Nanobody edits against ribosomal protein uS19

Target, small ribosomal subunit protein uS19: MVKEFAYRGIPKEELDNMSLEKLFQLFNARQRRSLTRGITDGKRKLIEEIKAAKAGKLKNPIKTHVRDLIILPYMVDVTVNVFSGKEFRPVTIRTEMIGHYLGEYVITNRKVSHGAPGVGASRSSLYVPLK

Starting nanobody (VHH): QVQLVESGGGSVQAGGSLRLSCAASGNIRSIDAMGWFRQGPGKEREGVASINIVLDLTYYTDSVKGRFTISQDNAKNTIYLQMNSLKPEDTAMYFCAGARDWNRLRGRPHPDNYWGRGTQVTVSS

Folding the sequences together gives this model.
Amino acid sequence: MVKEFAYRGIPKEELDNMSLEKLFQLFNARQRRSLTRGITDGKRKLIEEIKAAKAGKLKNPIKTHVRDLIILPYMVDVTVNVFSGKEFRPVTIRTEMIGHYLGEYVITNRKVSHGAPGVGASRSSLYVPLK
Amino acid sequence: QVQLVESGGGSVQAGGSLRLSCAASGNIRSIDAMGWFRQGPGKEREGVASINIVLDLTYYTDSVKGRFTISQDNAKNTIYLQMNSLKPEDTAMYFCAGARDWNRLRGRPHPDNYWGRGTQVTVSS
Repeated sequence: MVKEFAYRGIPKEELDNMSLEKLFQLFNARQRRSLTRGITDGKRKLIEEIKAAKAGKLKNPIKTHVRDLIILPYMVDVTVNVFSGKEFRPVTIRTEMIGHYLGEYVITNRKVSHGAPGVGASRSSLYVPLK
Repeated sequence: QVQLVESGGGSVQAGGSLRLSCAASGNIRSIDAMGWFRQGPGKEREGVASINIVLDLTYYTDSVKGRFTISQDNAKNTIYLQMNSLKPEDTAMYFCAGARDWNRLRGRPHPDNYWGRGTQVTVSS
């Protein structure tokens, strides 16, 4: 069995080469609304840093509290450190993530516990959803 | 307050090209999108092309797809409309618009949009 990524029937290779305008038409109403409404200052800063990283001009690691950014093709291969409630967790953006929210890929293994001190579990998984 | 200043309008023969510019100044962070509307004689103002200046997403009305290209220069807070293969029906006053919500620039004019004064484009046969 060959595992194959596709977004709404579009294979990875086609998605990587798709114009942003065509990709936008494939998004559902919620995704399009997220991209057409006013952009918060935090989201704007994050987008600017991602563009700087792609241009090789970024001097510091990207850190953000933004989880509701829709991933777009030009963001692929950028690593973003996203706040997970207690710490920043690295997310390296991949083609398979296009159209999904950034926060979907932030590994969080916090469970309700009996007050046990941190166990380091937050760094134990290379957890990438397979779809 | 955002101020929008258009330039580049003029007269051209059918099949020709023009490039419009719109420079934004003032509270630019209050808008996430800029674009172009046009109003022909006796017609209502209609959206032509727009760009989400943060995300670089573009929109074109069907009648101009493949002929017009919108672009931006973020360093200058300026958008451009390259208009190629112009037709007499493209004759109109072209208005630059700005908005927080990009949807306001993808169809009918919205009263809360920022507007420029307009620049005339005339295409003769």

The site is a largely helical face of the target. It offers hydrophobic side chains (Leu20, Phe24, Leu35, Ile39, Ile47), charged ones (Glu21, Arg33, Asp41, Arg44, Lys51) and a loop from Arg37 to Ile39. Numbering is sequential along each chain, with no antibody scheme. All structures are predicted, and every outcome reflects a computed score for the interface rather than a measurement. Each step edits the incumbent, the best design so far, and is compared with it.

Step 1 is Arg29Asn in CDR1. The binder's Arg29 forms a salt bridge with target Asp41, while lying near the like-charged Arg44. The variant ranks lower and is dropped. It has no reliable pose, but a short, neutral asparagine presumably gives up more at Asp41 than it gains by easing repulsion.

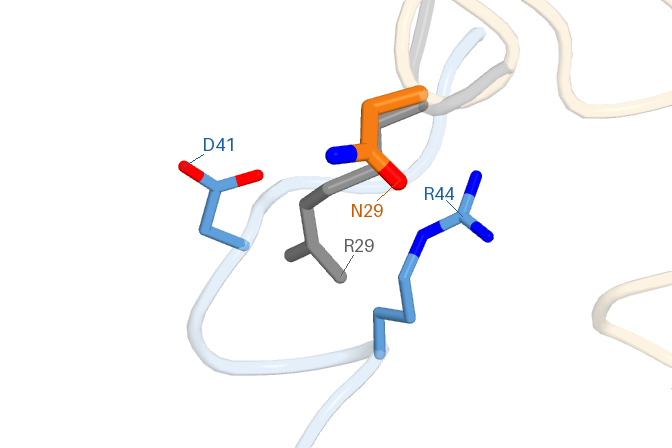
Arg29Asn laid onto the earlier pose near target Asp41 and Arg44, with the old side chain gray, the new one orange and target residues blue. Here and below, any dashes link polar atoms that lie close in one sampled model; only those that persist from model to model count as bonds in the text.

Step 2 pairs Asp56Glu in CDR2 with Arg100Lys in CDR3. Asp56 makes a salt bridge with target Lys51, and Arg100 rests against target Gly38. The pair is far superior by the score and becomes the incumbent. Glu56 keeps the bridge and also packs against Lys51. Lys100 stays on Gly38 and hydrogen bonds to the target's Ile39 backbone, despite the nearby positive Arg44. Binder Tyr60, Asp101 and Asn103 gain contacts with target Glu21, Arg37 and Thr36 respectively, while Asn52 loses its bond to the Leu35 backbone. CDR3 may be seated better, though this step cannot divide the credit between the edits.

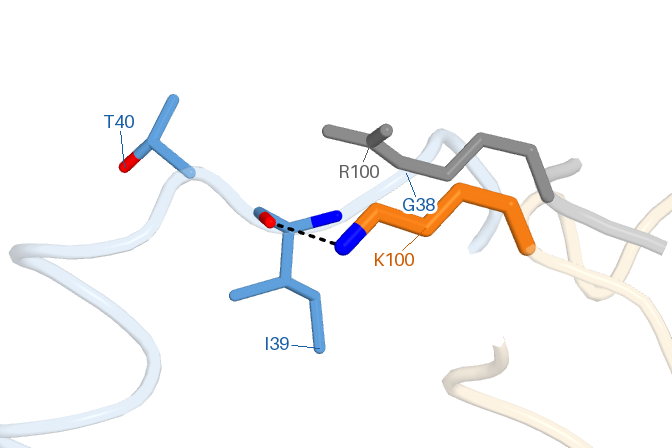
Arg100Lys beside target Gly38, Ile39 and Thr40.

Step 3 combines Arg29Tyr and Glu56Tyr. Arg29 now only grazes target Arg44, and Glu56 holds the bridge to Lys51. This design ranks far lower. Tyr29 packs against Arg44 and Tyr56 against target Lys51 and Tyr74, but the bridge is gone, as is a backbone hydrogen bond from binder Leu55 to Tyr74. The lost charge pair is a plausible cause, although either edit could contribute.

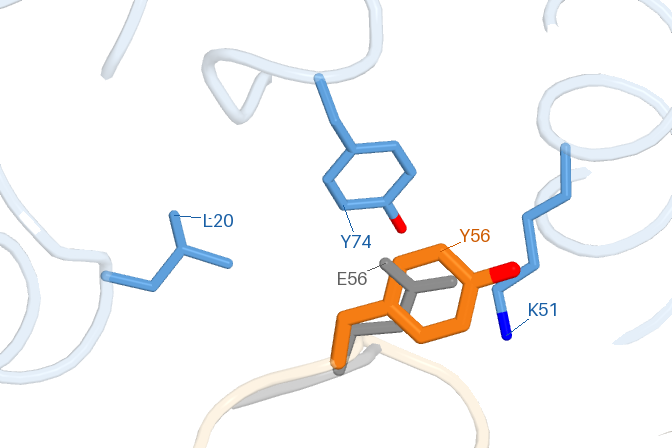
Glu56Tyr with target Leu20, Lys51 and Tyr74.

Step 4 makes Leu55Pro in CDR2. Leu55 lies among target Leu35, Ile39, Ile47 and Leu72, with its backbone bonded to Tyr74. The score puts the variant far below the incumbent, and no dependable pose emerges. Proline probably cannot fill this hydrophobic patch, and it also constrains the loop and removes a backbone NH.

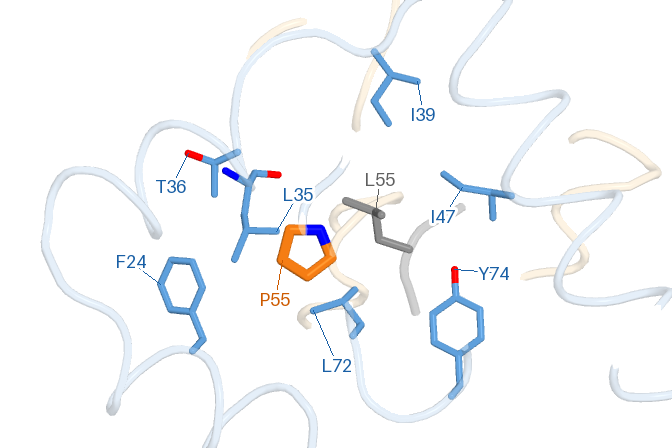
Leu55Pro among target Leu35, Ile39, Ile47, Leu72 and Tyr74.

Step 5 brings together Leu57Ile in CDR2 and Asn103Arg in CDR3. Leu57 contacts target Leu20, Phe24 and Leu35, and Asn103 shares a backbone-to-backbone hydrogen bond with target Thr36. The result is inferior by the score. Ile57 keeps all three partners, whereas Arg103 packs against Thr36 without the bond, and binder Asp101 leaves Arg37. That points tentatively to CDR3, but isoleucine's different branching could matter too.

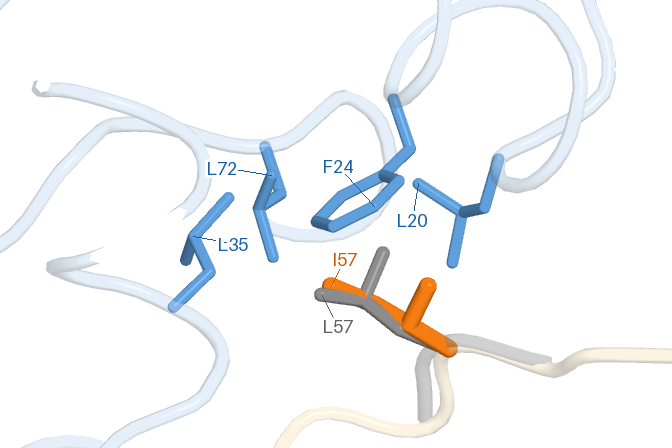
Leu57Ile with target Leu20, Phe24, Leu35 and Leu72.

Step 6 is Asn52His in CDR2, where the asparagine has only marginal contact with target Leu35 and Ile39. It ranks lower. His52 packs against Ile39 and binder Arg29 against Arg44, but three other binder contacts go: Leu55 with Tyr74, Leu57 with Leu35 and Tyr60 with Glu21. The rigid ring may nudge CDR2 out of place.

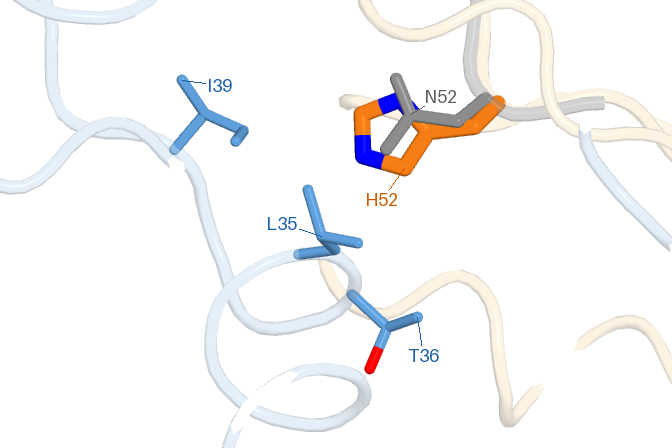
Asn52His near target Leu35, Thr36 and Ile39.

Step 7 couples Leu57Asp with Asn103Ser, changing the leucine that lies on target Leu20, Phe24 and Leu35 and the asparagine whose backbone pairs with Thr36. By the score, the variant is far inferior. Its pose is too uncertain to read. Burying a carboxylate against hydrophobic side chains would be costly, though the serine's share is unknown.

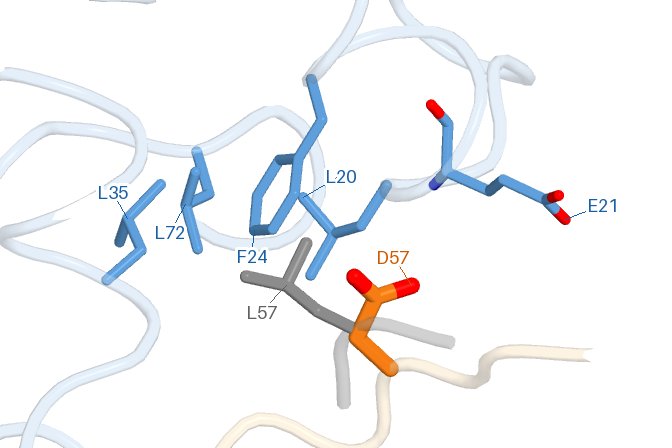
Leu57Asp with target Leu20, Glu21, Phe24 and Leu35.

Step 8 tries Asn52Lys, again replacing the asparagine at the fringe of target Leu35 and Ile39. This variant ranks higher and takes over as incumbent, carrying Glu56 and Lys100 with it. Lys52 packs against Ile39 and hydrogen bonds to the backbone of target Leu35, Thr36 and Arg37. Binder Asp101 gains a salt bridge with target Arg33. Lost are the hydrogen bonds from binder Ile31 to Arg44 and Lys100 to Ile39, along with Val54's packing on Ile39. The long, flexible lysine probably brings its amine to backbone carbonyls that asparagine and histidine reach poorly.

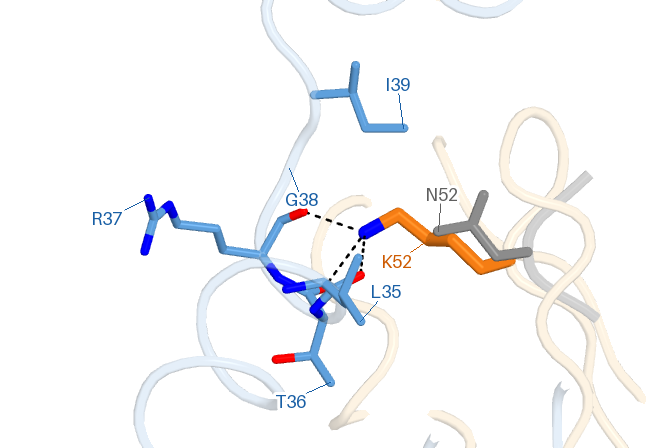
Asn52Lys along target Leu35, Thr36, Arg37, Gly38 and Ile39.

Step 9 joins Leu55Asp and Asp101Ala. Leu55 sits against target Leu35, Ile39 and Ile47 and bonds to Tyr74 through its backbone, while Asp101 pairs with target Arg33. The design falls far down the ranking and yields no trustworthy pose. One edit puts charge into a hydrophobic patch and the other removes a salt bridge, so either could be responsible.

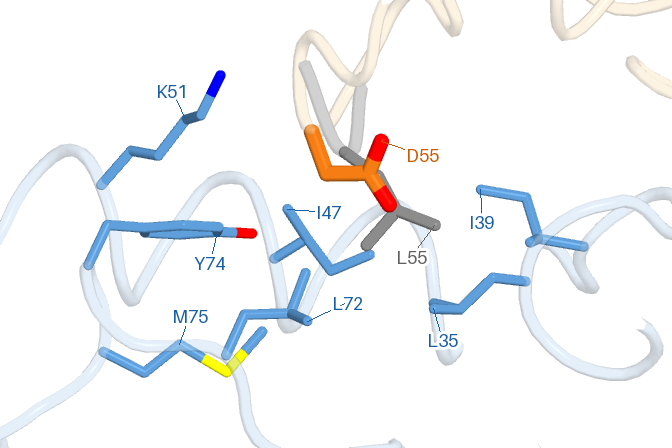
Leu55Asp among target Leu35, Ile39, Ile47 and Tyr74.

Step 10 is Val54Tyr in CDR2. Val54 packs against target Arg44 and Ile47, and its backbone bonds to Lys51. The edit proves inferior by the score. Tyr54 keeps those contacts and adds Ile39, and binder Leu55 reaches Leu72, but Asp101 loses its bridge to Arg33. The larger ring may shift the binder enough to cost that charge pair, so more packing need not help.

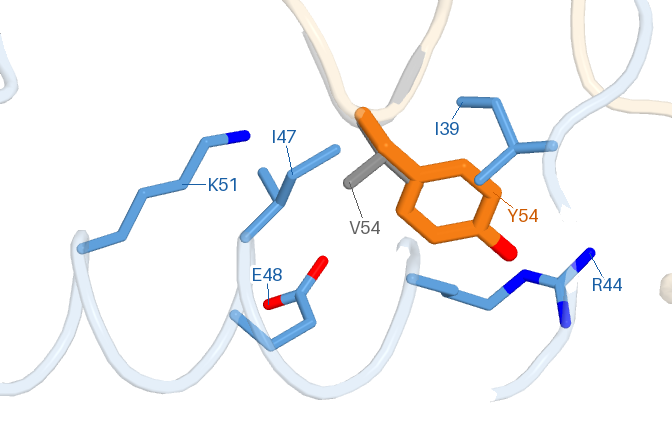
Val54Tyr with target Ile39, Arg44, Ile47 and Lys51.

Step 11 makes Glu56Phe, at the glutamate that both packs against target Lys51 and pairs with its charge. The variant ranks far lower. Phe56 retains only the packing, and binder Leu55 loses its bond to Tyr74, though Val54 regains Ile39. This echoes the tyrosine of step 3, now without a second edit, and suggests that a ring cannot stand in for the negative charge.

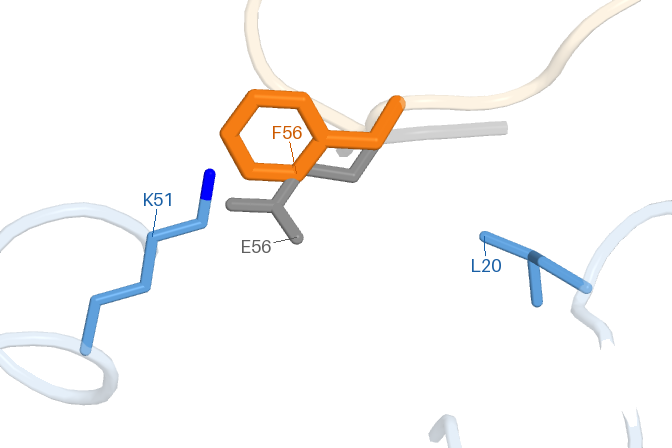
Glu56Phe beside target Leu20 and Lys51.

Step 12 is Leu57Tyr, replacing a leucine that in this incumbent contacts target Leu20 and Leu35. It is far inferior by the score. The pose is unreliable, so the cause is uncertain, but tyrosine may be too bulky or too polar for the space.

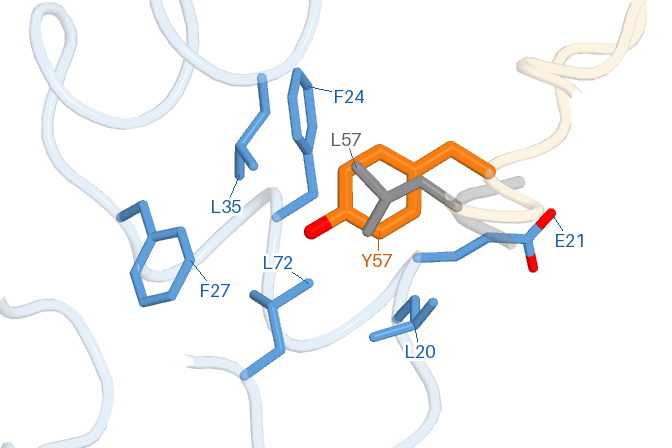
Leu57Tyr among target Leu20, Phe24, Phe27 and Leu35.

Step 13, Glu56Asp, restores the starting residue opposite target Lys51, where glutamate supplies both packing and a salt bridge. The two designs rank about level, and the incumbent keeps Glu56. Asp56 holds the bridge without the packing, so charge seems to matter more than length. This also suggests that Arg100Lys supplied most of the gain in step 2, although the background now includes Lys52.

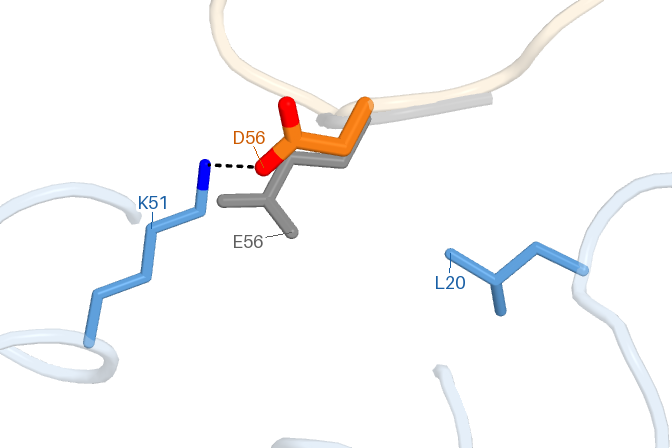
Glu56Asp beside target Leu20 and Lys51.

Step 14 pairs Glu56Met with Leu57Gln, altering the partner of target Lys51 and the residue against Leu20 and Leu35. The pair lands far below the incumbent, with no credible pose. Methionine cannot form the salt bridge and glutamine brings a polar amide to a hydrophobic surface, but their effects cannot be separated.

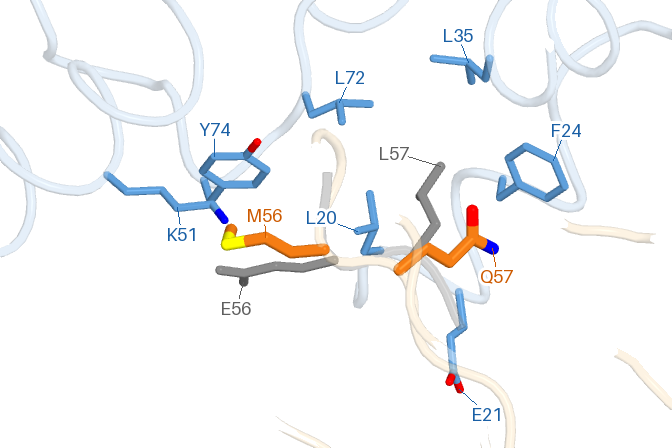
Leu57Gln and Glu56Met with target Leu20, Phe24, Leu35 and Lys51.

Step 15 is Arg106Gly in CDR3, where the arginine lies against target Phe24. The score ranks it far lower. No pose can be trusted, but glycine would remove the side chain covering that ring and could also loosen the loop.

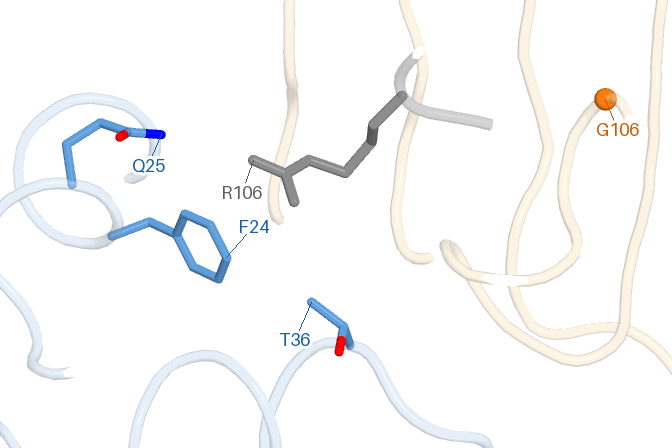
Arg106Gly laid onto the earlier pose near target Phe24, Gln25 and Thr36.

Step 16 combines Lys100Asn and Asp101Asn. Lys100 rests on target Gly38 near Arg44, and Asp101 bridges to target Arg33. This variant is far inferior by the score. Asn100 only brushes Gly38, and Asn101 has faint contact with Thr36 and Arg37. Binder Lys52 loses its bonds to Leu35 and Thr36, and Asn103 its bond to Thr36, while Asp32 and Val54 gain packing on Gly38 and Ile39 respectively. The two charged residues may together hold the binder against this stretch of the target.

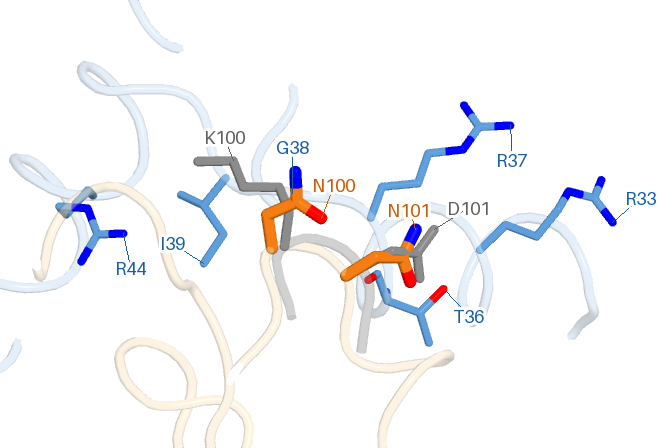
Lys100Asn and Asp101Asn with target Arg33, Thr36, Arg37, Gly38 and Arg44.

The best design overall comes from step 8 and carries Asn52Lys, Asp56Glu and Arg100Lys. It ranks far higher than the start, and its predicted interface is moderately confident.

Final sequence: QVQLVESGGGSVQAGGSLRLSCAASGNIRSIDAMGWFRQGPGKEREGVASIKIVLELTYYTDSVKGRFTISQDNAKNTIYLQMNSLKPEDTAMYFCAGAKDWNRLRGRPHPDNYWGRGTQVTVSS

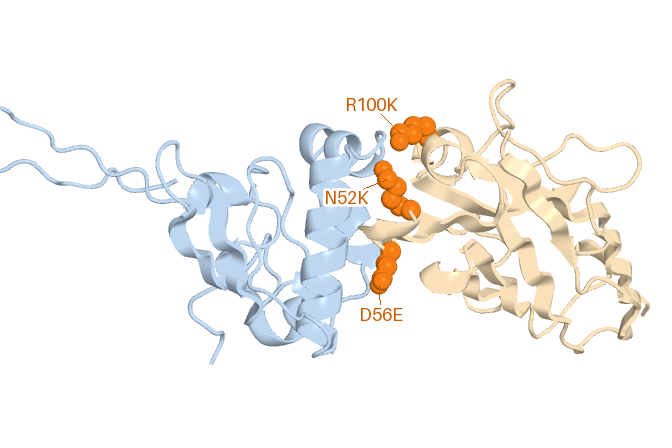
The final complex, with the target pale blue, the binder pale orange and the side chains that differ from the start as orange spheres.

Against this target, the predictions favor a CDR2 with leucines at 55 and 57 on the hydrophobic surface around target Leu35, a compact valine at 54, and either acidic residue at 56 facing target Lys51. They favor lysine at 52, where it can reach the target backbone from Leu35 to Arg37. In CDR3 they support keeping Lys100 by target Gly38, Asp101 opposite Arg33 and Arg106 on Phe24. In CDR1, arginine is preferred to asparagine at 29, near target Asp41. Binder Asp32, paired with Arg44, and Trp102, against Phe24 and Thr36, also carry the modelled interface but were never edited.

The predictions disfavor rings at 52, 54, 56 and 57, proline at 55 and glycine at 106. Polar replacements for the two leucines and neutral ones for Lys100 and Asp101 also look unfavorable, though that evidence comes only from paired edits.